# Nanobody contacts on 5-carboxymethyl-2-hydroxymuconate isomerase

This site on bacterial 5-carboxymethyl-2-hydroxymuconate isomerase is a helical surface where glutamates lie among nonpolar side chains. A binder has to cover the nonpolar patches without leaving carboxylates buried and unpaired. All structures and binding effects described here come from computation, and none has been measured.

Target sequence: MPHLQLDHSTTVSIKPLLELLTEEFCQIKTIDPASVKSYSRPAEHYIPGNSAPTQFIHLAVCLLEGRNPDTLQEISDRLYAIGTEYIESHAQLPVSWTLEIREMNHPTYRKSTTG

Starting nanobody: QVQLQESGGGLVQAGGSLRLSCTVSGRTDDIRALGWFRQAAGKGREFVAAMRWLGGRTYHTDSVKGRFTISKDSAKNTMYLQMNSLKPEDTAVYYCAHISKIGNFYKEEYYDNWGQGTQVTVSS

Co-folded model of the target and the binder:
């Protein structure tokens, strides 16, 4: 059920970053790798804030609610470290790098495989 | 097809050291990580350590942290497990294995191919 959503406007190569983030996420104790969906979405238009970097990468980690705060902090810390290291090694221009966890409402979440 | 061959096992006294090797051959272009598991007599296989093939990030079970170190020599397609401060409870057959798809490195069901194992015996 987790979704890793990587929004971006950047010259940094995104597919290797997404793979590294997904792989580390799958090492988290409460995560079932079979349930993870990871994808990237390039911004069609990006208007940076005044004095902000001209490039951005934002990771939204969408999870069903119910994990304790320590687990959420662990996910945040581990994935942010992966992204920071990758961007520092590959970016030629400053990148605004951000991560957030979004908890999905359990009673309204629906899932199936159809076709 | 990936082939894995362990070596370096043997008999050692408690407090001693051994270095295990896992040589990888065949179709190695899809390897995401290599791992070490061990199986004591009469028990299930348990995770020991793993290394991501690209980037070299390592993962260890708690009971071996600080004592075992996993590393690789990419030129030789060989992964190593340096085992220090060995204890009788480390006695087991040690297996290397590889994972080719994104999965959980701590769980044996995500590993695709396995070596035949090498015996490590730690005497008191």
């Amino acid at each position: 059920m987790p979704h890793l959503q990587l929004d971006h406007s950047t010259t940094v190569s995104i597919k290797p970053l997404l793979e590294l983030l997904t792989e580390e996420f799958c090492q988290i104790k409460t995560i079932d790798p079979a349930s993870v969906k990871s994808y990237s979405r390039p911004a069609e238009h990006y208007i940076p804030g005044n004095s902000a970097p001209t490039q951005f990468i934002h990771l939204a980690v969408c999870l069903l609610e119910g994990r304790n705060p320590d687990t959420l902090q662990e996910i945040s810390d581990r994935l942010y470290a992966i992204g920071t290291e990758y961007i520092e090694s590959h970016a030629q221009l400053p990148v605004s790098w951000t991560l957030e966890i979004r908890e999905m409402n359990h009673p309204t979440y629906r899932k199936s495989t159809t076709g | 097809q990936v082939q894995l061959q362990e070596s370096g096992g043997g008999l050692v006294q408690a407090g001693g050291s051994l270095r295990l090797s896992c040589t990888v051959s065949g179709r190695t272009d899809d390897i995401r990580a290599l791992g070490w598991f061990r199986q004591a007599a009469g028990k299930g296989r348990e995770f020991v350590a793993a290394m991501r093939w690209l980037g070299g990030r390592t993962y260890h079970t708690d009971s071996v942290k600080g004592r075992f170190t996993i590393s690789k020599d990419s030129a030789k397609n060989t992964m190593y497990l340096q085992m220090n401060s060995l204890k009788p409870e480390d006695t087991a057959v040690y297996y290397c294995a590889h994972i080719s798809k994104i999965g959980n490195f701590y769980k044996e069901e995500y590993y695709d191919n396995w070596g035949q194992g090498t015996q490590v015996t730690v005497s008191s």

Residues are numbered sequentially along each chain, not by an antibody scheme. Every substitution is in the nanobody, and each variant is compared with the baseline, the best design so far.

At the start, nanobody Arg32 (CDR1), Arg52 and Arg57 (CDR2) form salt bridges in the target's Glu23–Glu24 patch. CDR3 lies along target residues Thr22, Glu23, Cys26, Gln27 and Pro33.

## Side chains around target Gln27 and Pro33

Changing tyrosine 59 to leucine and tyrosine 110 to arginine is predicted to be very harmful. Tyr59, in CDR2, hydrogen-bonds to target Glu24 and rests against Gln27, while Tyr110, in CDR3, covers target Pro33. Leucine cannot make that hydrogen bond, and arginine replaces a ring with a flexible charged chain. The variant has no reliable binding mode.

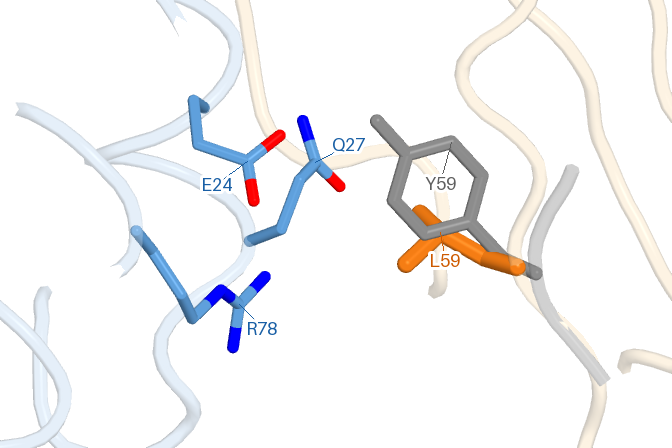
Tyrosine 59 to leucine near target Glu24, Gln27 and Arg78, with the old side chain gray, the new one orange and target residues blue. Only one of the repeated predictions is pictured each time, with dashes for its possible hydrogen bonds; a bond that most other predictions lack is treated as absent in the text.

Tyrosine 106 to aspartate, paired with tyrosine 110 to arginine, is predicted to diminish binding sharply. Tyr106 only grazes target Gln27, and again the complex cannot be placed with confidence. The shared Arg110 is a suspect, though it is never tested alone.

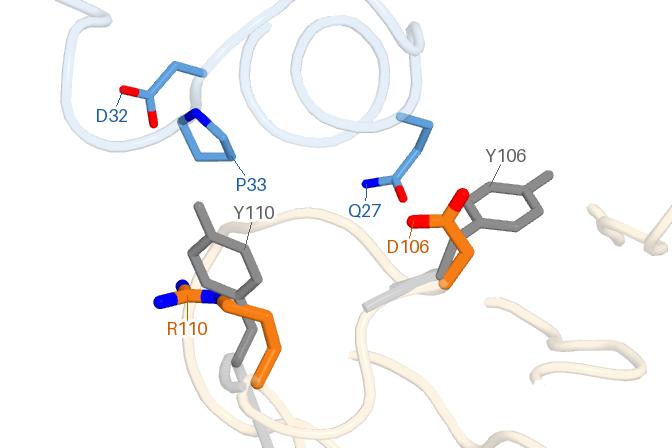
Tyrosine 110 to arginine and tyrosine 106 to aspartate, near target Gln27, Asp32 and Pro33.

Asparagine 104 to threonine with phenylalanine 105 to tyrosine is predicted to be harmless, with no clear gain. Thr104 keeps the hydrogen bond to the target's Cys26 backbone and adds one to Gln27. Tyr105 still lies against target Glu23 and Gln27, and now hydrogen-bonds to Glu23. Nanobody Arg52 loses its salt bridge to that glutamate, which may offset the gains. The starting design remains the baseline.

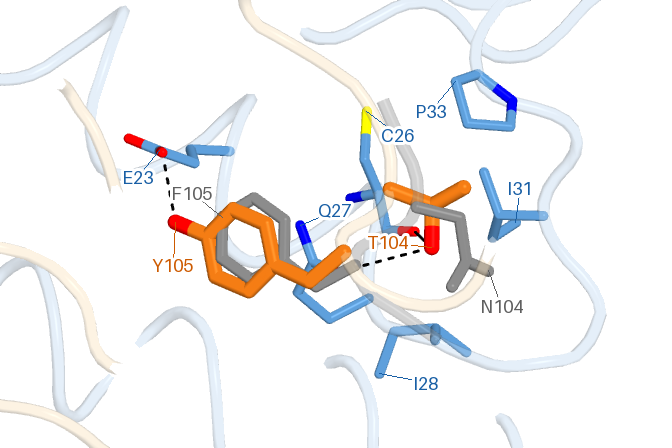
Phenylalanine 105 to tyrosine and asparagine 104 to threonine, beside target Glu23, Cys26, Gln27 and Pro33.

Substituting tyrosine 59 to histidine and phenylalanine 105 to threonine is predicted to do great harm. Both original rings lean on target Gln27, and the smaller replacements probably cover it less well. No dependable arrangement of the complex emerges.

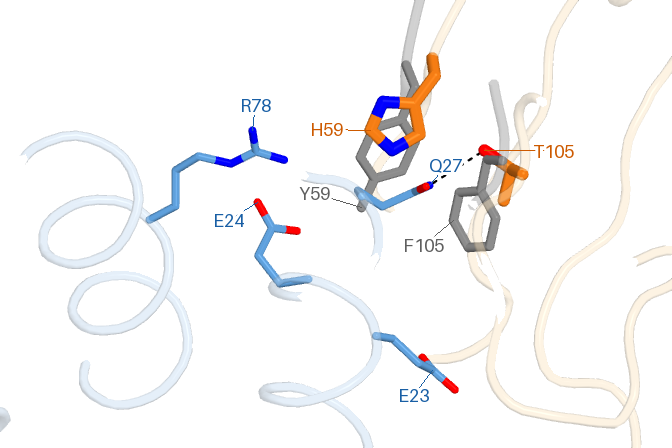
Phenylalanine 105 to threonine and tyrosine 59 to histidine, near target Glu23, Glu24 and Gln27.

Together, arginine 32 to tyrosine, arginine 57 to glutamate and phenylalanine 105 to histidine are predicted to diminish binding greatly. The arginines' salt bridges to target Glu23 and Glu24 become impossible, and Glu57 brings negative charge to an acidic patch. With the binding mode uncertain, the effect of the smaller, more polar His105 is unknown.

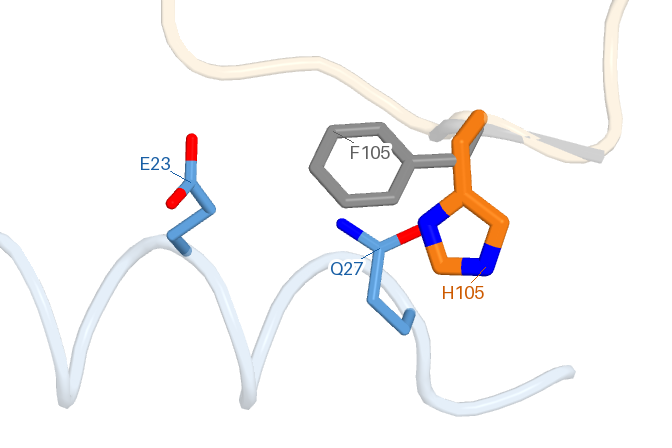
Phenylalanine 105 to histidine near target Glu23 and Gln27, with the variant overlaid on the earlier design's pose.

Glycine 56 to serine with tyrosine 110 to tryptophan is predicted to boost binding. Position 56, in CDR2, has no lasting target contact before or after. Trp110 stays on target Pro33, where its broader ring may cover the proline better, and nanobody Ile102 gains contact with target Glu23. The individual contributions are unresolved, and both substitutions enter the baseline.

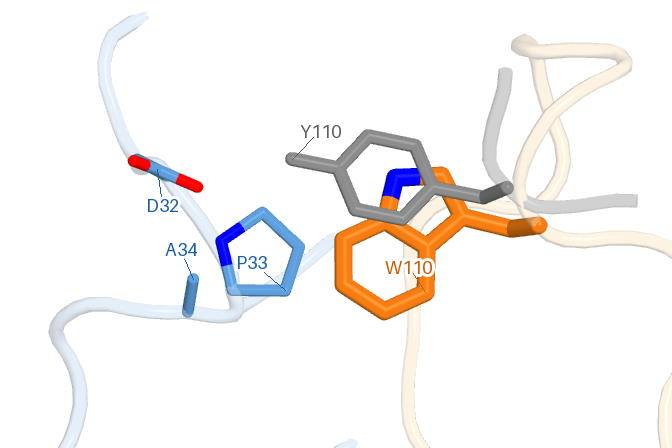
Tyrosine 110 to tryptophan beside target Asp32, Pro33 and Ala34.

Phenylalanine 105 to threonine, combined with tryptophan 110 to tyrosine, is predicted to be strongly harmful. Thr105 hydrogen-bonds to target Gln27 but no longer covers Glu23, and nanobody Gly103 loses its backbone bond to Gln27. Tyr110 still meets target Pro33, as it did at the start. This suggests that a polar contact is a poor trade for the ring at 105.

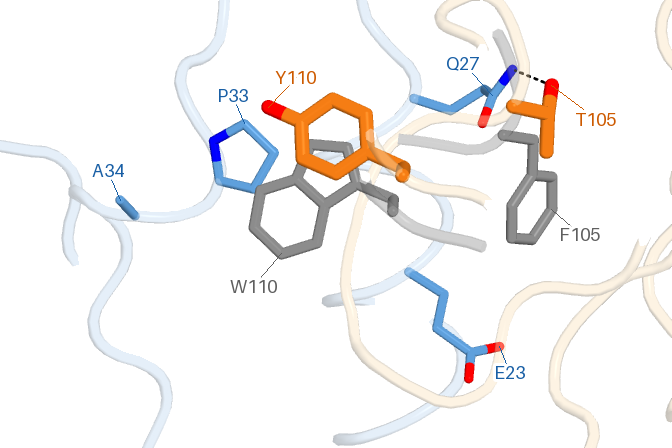
Phenylalanine 105 to threonine and tryptophan 110 to tyrosine, near target Glu23, Gln27 and Pro33.

## CDR2 and CDR3 along the target's Glu19–Gln27 stretch

Changing arginine 57 to histidine and isoleucine 102 to leucine is predicted to diminish binding. His57 keeps the contact with target Ile82 and adds a hydrogen bond to Glu85. Leu102 still touches target Thr22 and Glu23 but trades Glu19 for Cys26, and nanobody Arg32 loses its salt bridge to Glu19. Weaker engagement of that glutamate may explain the decline.

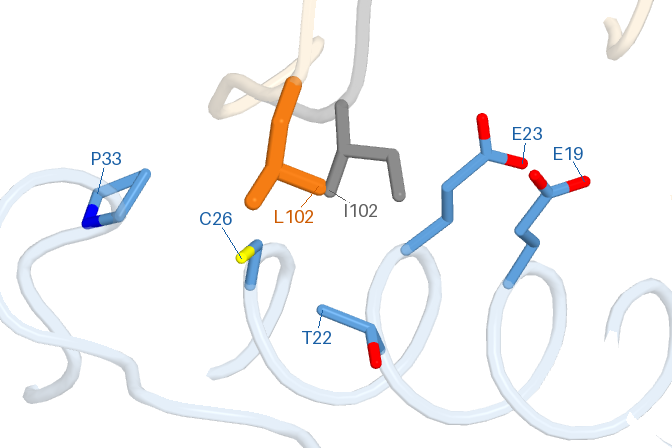
Isoleucine 102 to leucine among target Glu19, Thr22, Glu23 and Cys26.

A large loss of binding is predicted for asparagine 104 to glycine with phenylalanine 105 to tyrosine. Asn104 rests on target Pro33, which glycine scarcely reaches. Tyr105 again hydrogen-bonds to target Glu23, but nanobody Arg52 and Tyr59 lose their bonds to Glu24. Since Tyr105 is tolerated beside Thr104, glycine is the likelier cause, perhaps by loosening the loop.

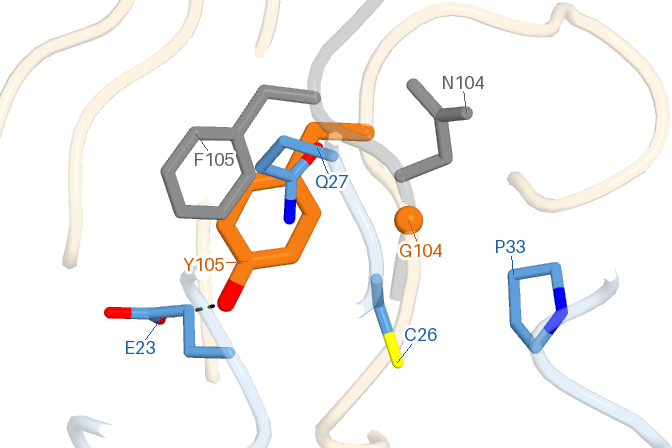
Phenylalanine 105 to tyrosine and asparagine 104 to glycine, near target Glu23, Cys26, Gln27 and Pro33.

The variant with isoleucine 102 to proline, lysine 107 to glutamate and tryptophan 110 to asparagine is predicted to diminish binding severely. It has no trustworthy pose. Proline constrains the backbone where Ile102 fits the target helix, and asparagine offers target Pro33 little cover. Lys107 has no regular contact, but reversing its charge may disfavor this acidic surface.

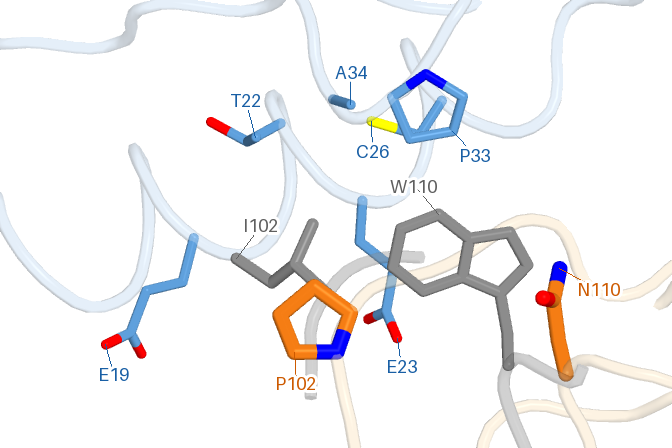
Isoleucine 102 to proline and tryptophan 110 to asparagine, near target Glu19, Thr22, Glu23 and Pro33.

Arginine 52 to lysine with leucine 54 to tryptophan is predicted to be helpful. Lys52 keeps the salt bridge to target Glu23 but drops the one to Glu24, and neither residue at 54 touches the target consistently. The contacts do not explain the gain. Both substitutions are carried forward.

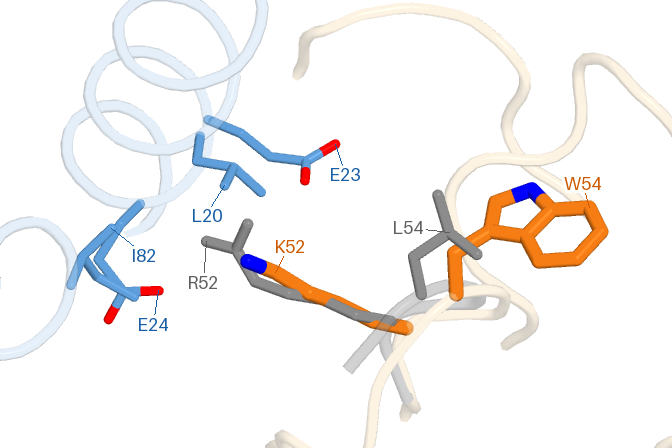
Arginine 52 to lysine and leucine 54 to tryptophan, near target Leu20, Glu23, Glu24 and Ile82.

Combining arginine 57 to asparagine, isoleucine 102 to aspartate and glycine 103 to leucine is predicted to be very harmful. Asn57 cannot form a salt bridge with target Glu24, and Asp102 puts a carboxylate by Glu19 and Glu23. Leucine may also crowd the spot where Gly103 bonds to target Gln27. The pose is too uncertain to separate these explanations.

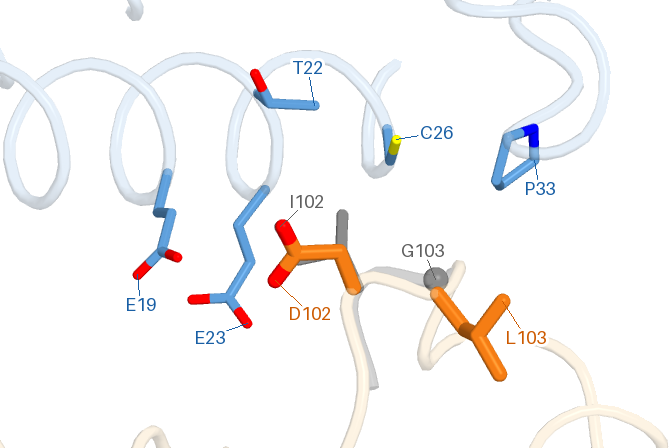
Isoleucine 102 to aspartate and glycine 103 to leucine near target Glu19, Thr22, Glu23 and Cys26, overlaid on the earlier design's pose.

Arginine 32 to aspartate, asparagine 104 to leucine and phenylalanine 105 to proline are predicted to diminish binding steeply. No credible complex results. Asp32 would repel target Glu23, Leu104 lacks a polar side chain for the Cys26 backbone, and Pro105 has neither an aromatic ring nor a backbone NH to offer Gln27.

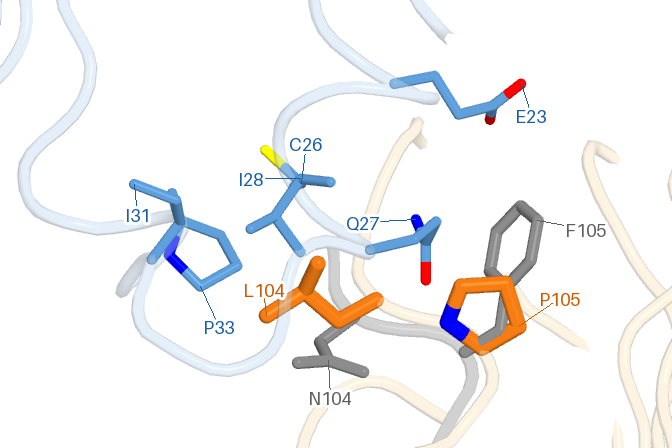
Asparagine 104 to leucine and phenylalanine 105 to proline near target Glu23, Cys26, Gln27 and Pro33, overlaid on the earlier design's pose.

For arginine 57 to threonine with phenylalanine 105 to aspartate, the predicted harm is large. The nanobody finds no well-defined position. It gives up a positive partner for target Glu24 and places an acid where a ring covered Glu23, so charge repulsion is a plausible cause.

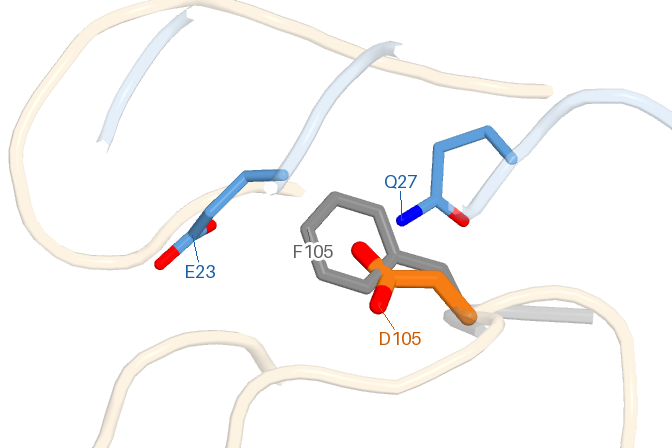
Phenylalanine 105 to aspartate beside target Glu23 and Gln27.

Arginine 57 to lysine, isoleucine 102 to proline and tyrosine 106 to threonine are together predicted to be highly harmful. The binding mode is again unresolved. Lysine preserves the charge near target Glu24, and Tyr106 only brushes Gln27, so suspicion falls on proline distorting CDR3.

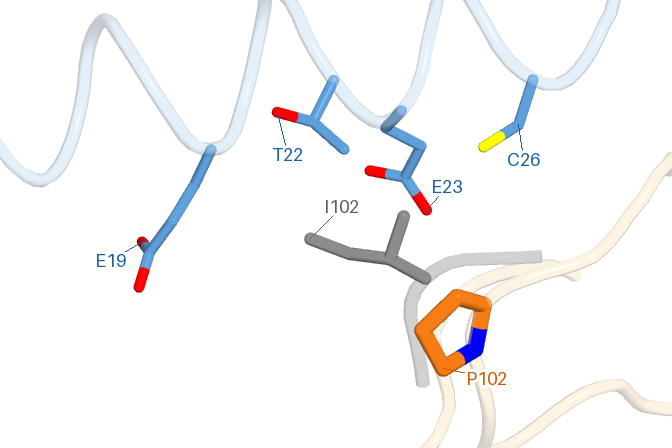
Isoleucine 102 to proline near target Glu19, Thr22, Glu23 and Cys26.

## The target's Leu20–Tyr86 patch and the Glu19 edge

Lysine 52 to arginine, tryptophan 53 to leucine and serine 100 to aspartate are predicted to boost binding. Arg52 again bridges target Glu23 and Glu24, while positions 53 and 100 make no stable contact before or after. Nanobody Trp54 now settles against target Leu20, Glu85 and Tyr86, although Asn104 leaves target Pro33. The substitutions may let CDR2 sit differently, but none can be credited alone. This variant becomes the baseline.

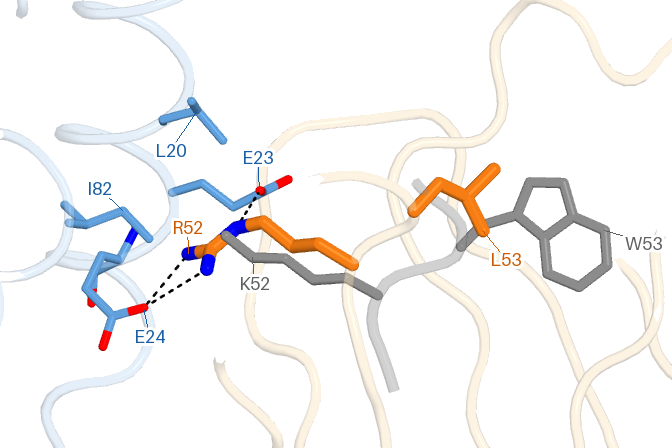
Lysine 52 to arginine and tryptophan 53 to leucine, near target Leu20, Glu23, Glu24 and Ile82.

Changing tryptophan 54 to leucine and aspartate 100 to serine is predicted to be harmful. Trp54 spans target Leu20, Glu85, Tyr86 and His90, whereas leucine reaches only Leu20. Nanobody Ser56 loses its hydrogen bonds to target Glu85, and Arg57 switches from Glu24 to Glu85. The large ring probably anchors this edge, though an indirect effect of position 100 remains possible.

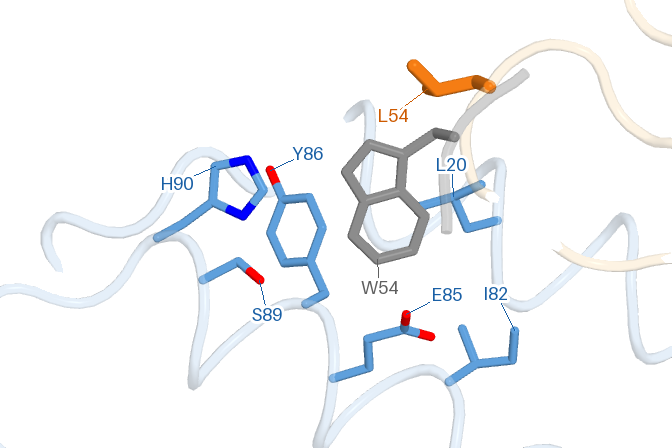
Tryptophan 54 to leucine beside target Leu20, Glu85, Tyr86 and His90.

Arginine 32 to serine with isoleucine 102 to valine is predicted to diminish binding drastically. Serine cannot replace the salt bridges to target Glu19 and Glu23, and valine offers the same stretch of helix less surface. No convincing pose remains, and the baseline stands.

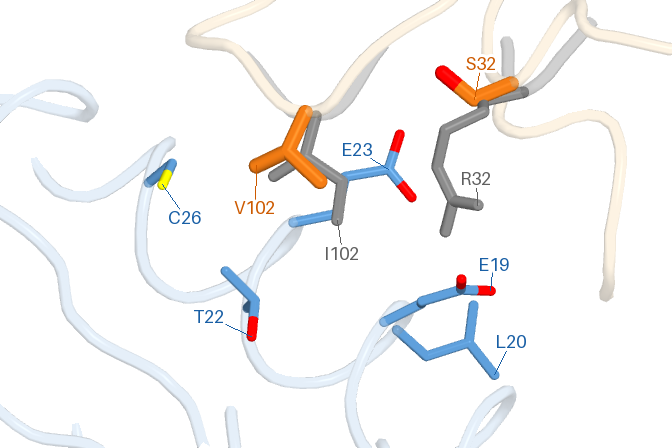
Isoleucine 102 to valine and arginine 32 to serine, near target Glu19, Thr22 and Glu23.

## The resulting interface

The best design overall carries tryptophan 53 to leucine, leucine 54 to tryptophan, glycine 56 to serine, serine 100 to aspartate and tyrosine 110 to tryptophan. It is predicted to bind far better than the start, with a confidently modelled interface.

Final nanobody: QVQLQESGGGLVQAGGSLRLSCTVSGRTDDIRALGWFRQAAGKGREFVAAMRLWGSRTYHTDSVKGRFTISKDSAKNTMYLQMNSLKPEDTAVYYCAHIDKIGNFYKEEWYDNWGQGTQVTVSS

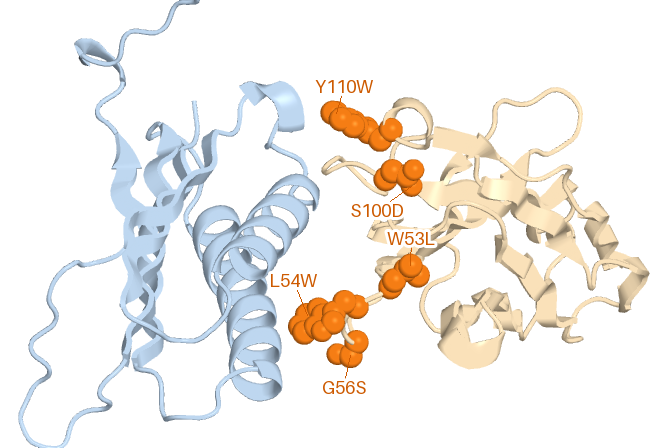
The whole final complex, with the target pale blue, the nanobody pale orange and side chains that differ from the start as orange spheres.

Because substitutions come in groups, preferences at single positions are inferences. The predictions favor positive side chains at nanobody positions 32, 52 and 57, facing target Glu19, Glu23 and Glu24, with Tyr59 and Ser56 hydrogen-bonding to target Glu24 and Glu85. They also favor broad rings: Trp54 on the target's Leu20–Tyr86 patch, phenylalanine or perhaps tyrosine at 105 over target Glu23 and Gln27, and Trp110 on target Pro33.

Within CDR3, the predictions favor isoleucine at 102, glycine at 103 and asparagine or threonine at 104. They disfavor acids facing the target's glutamates, proline at 102 or 105, and trading an interface ring for a small or charged side chain.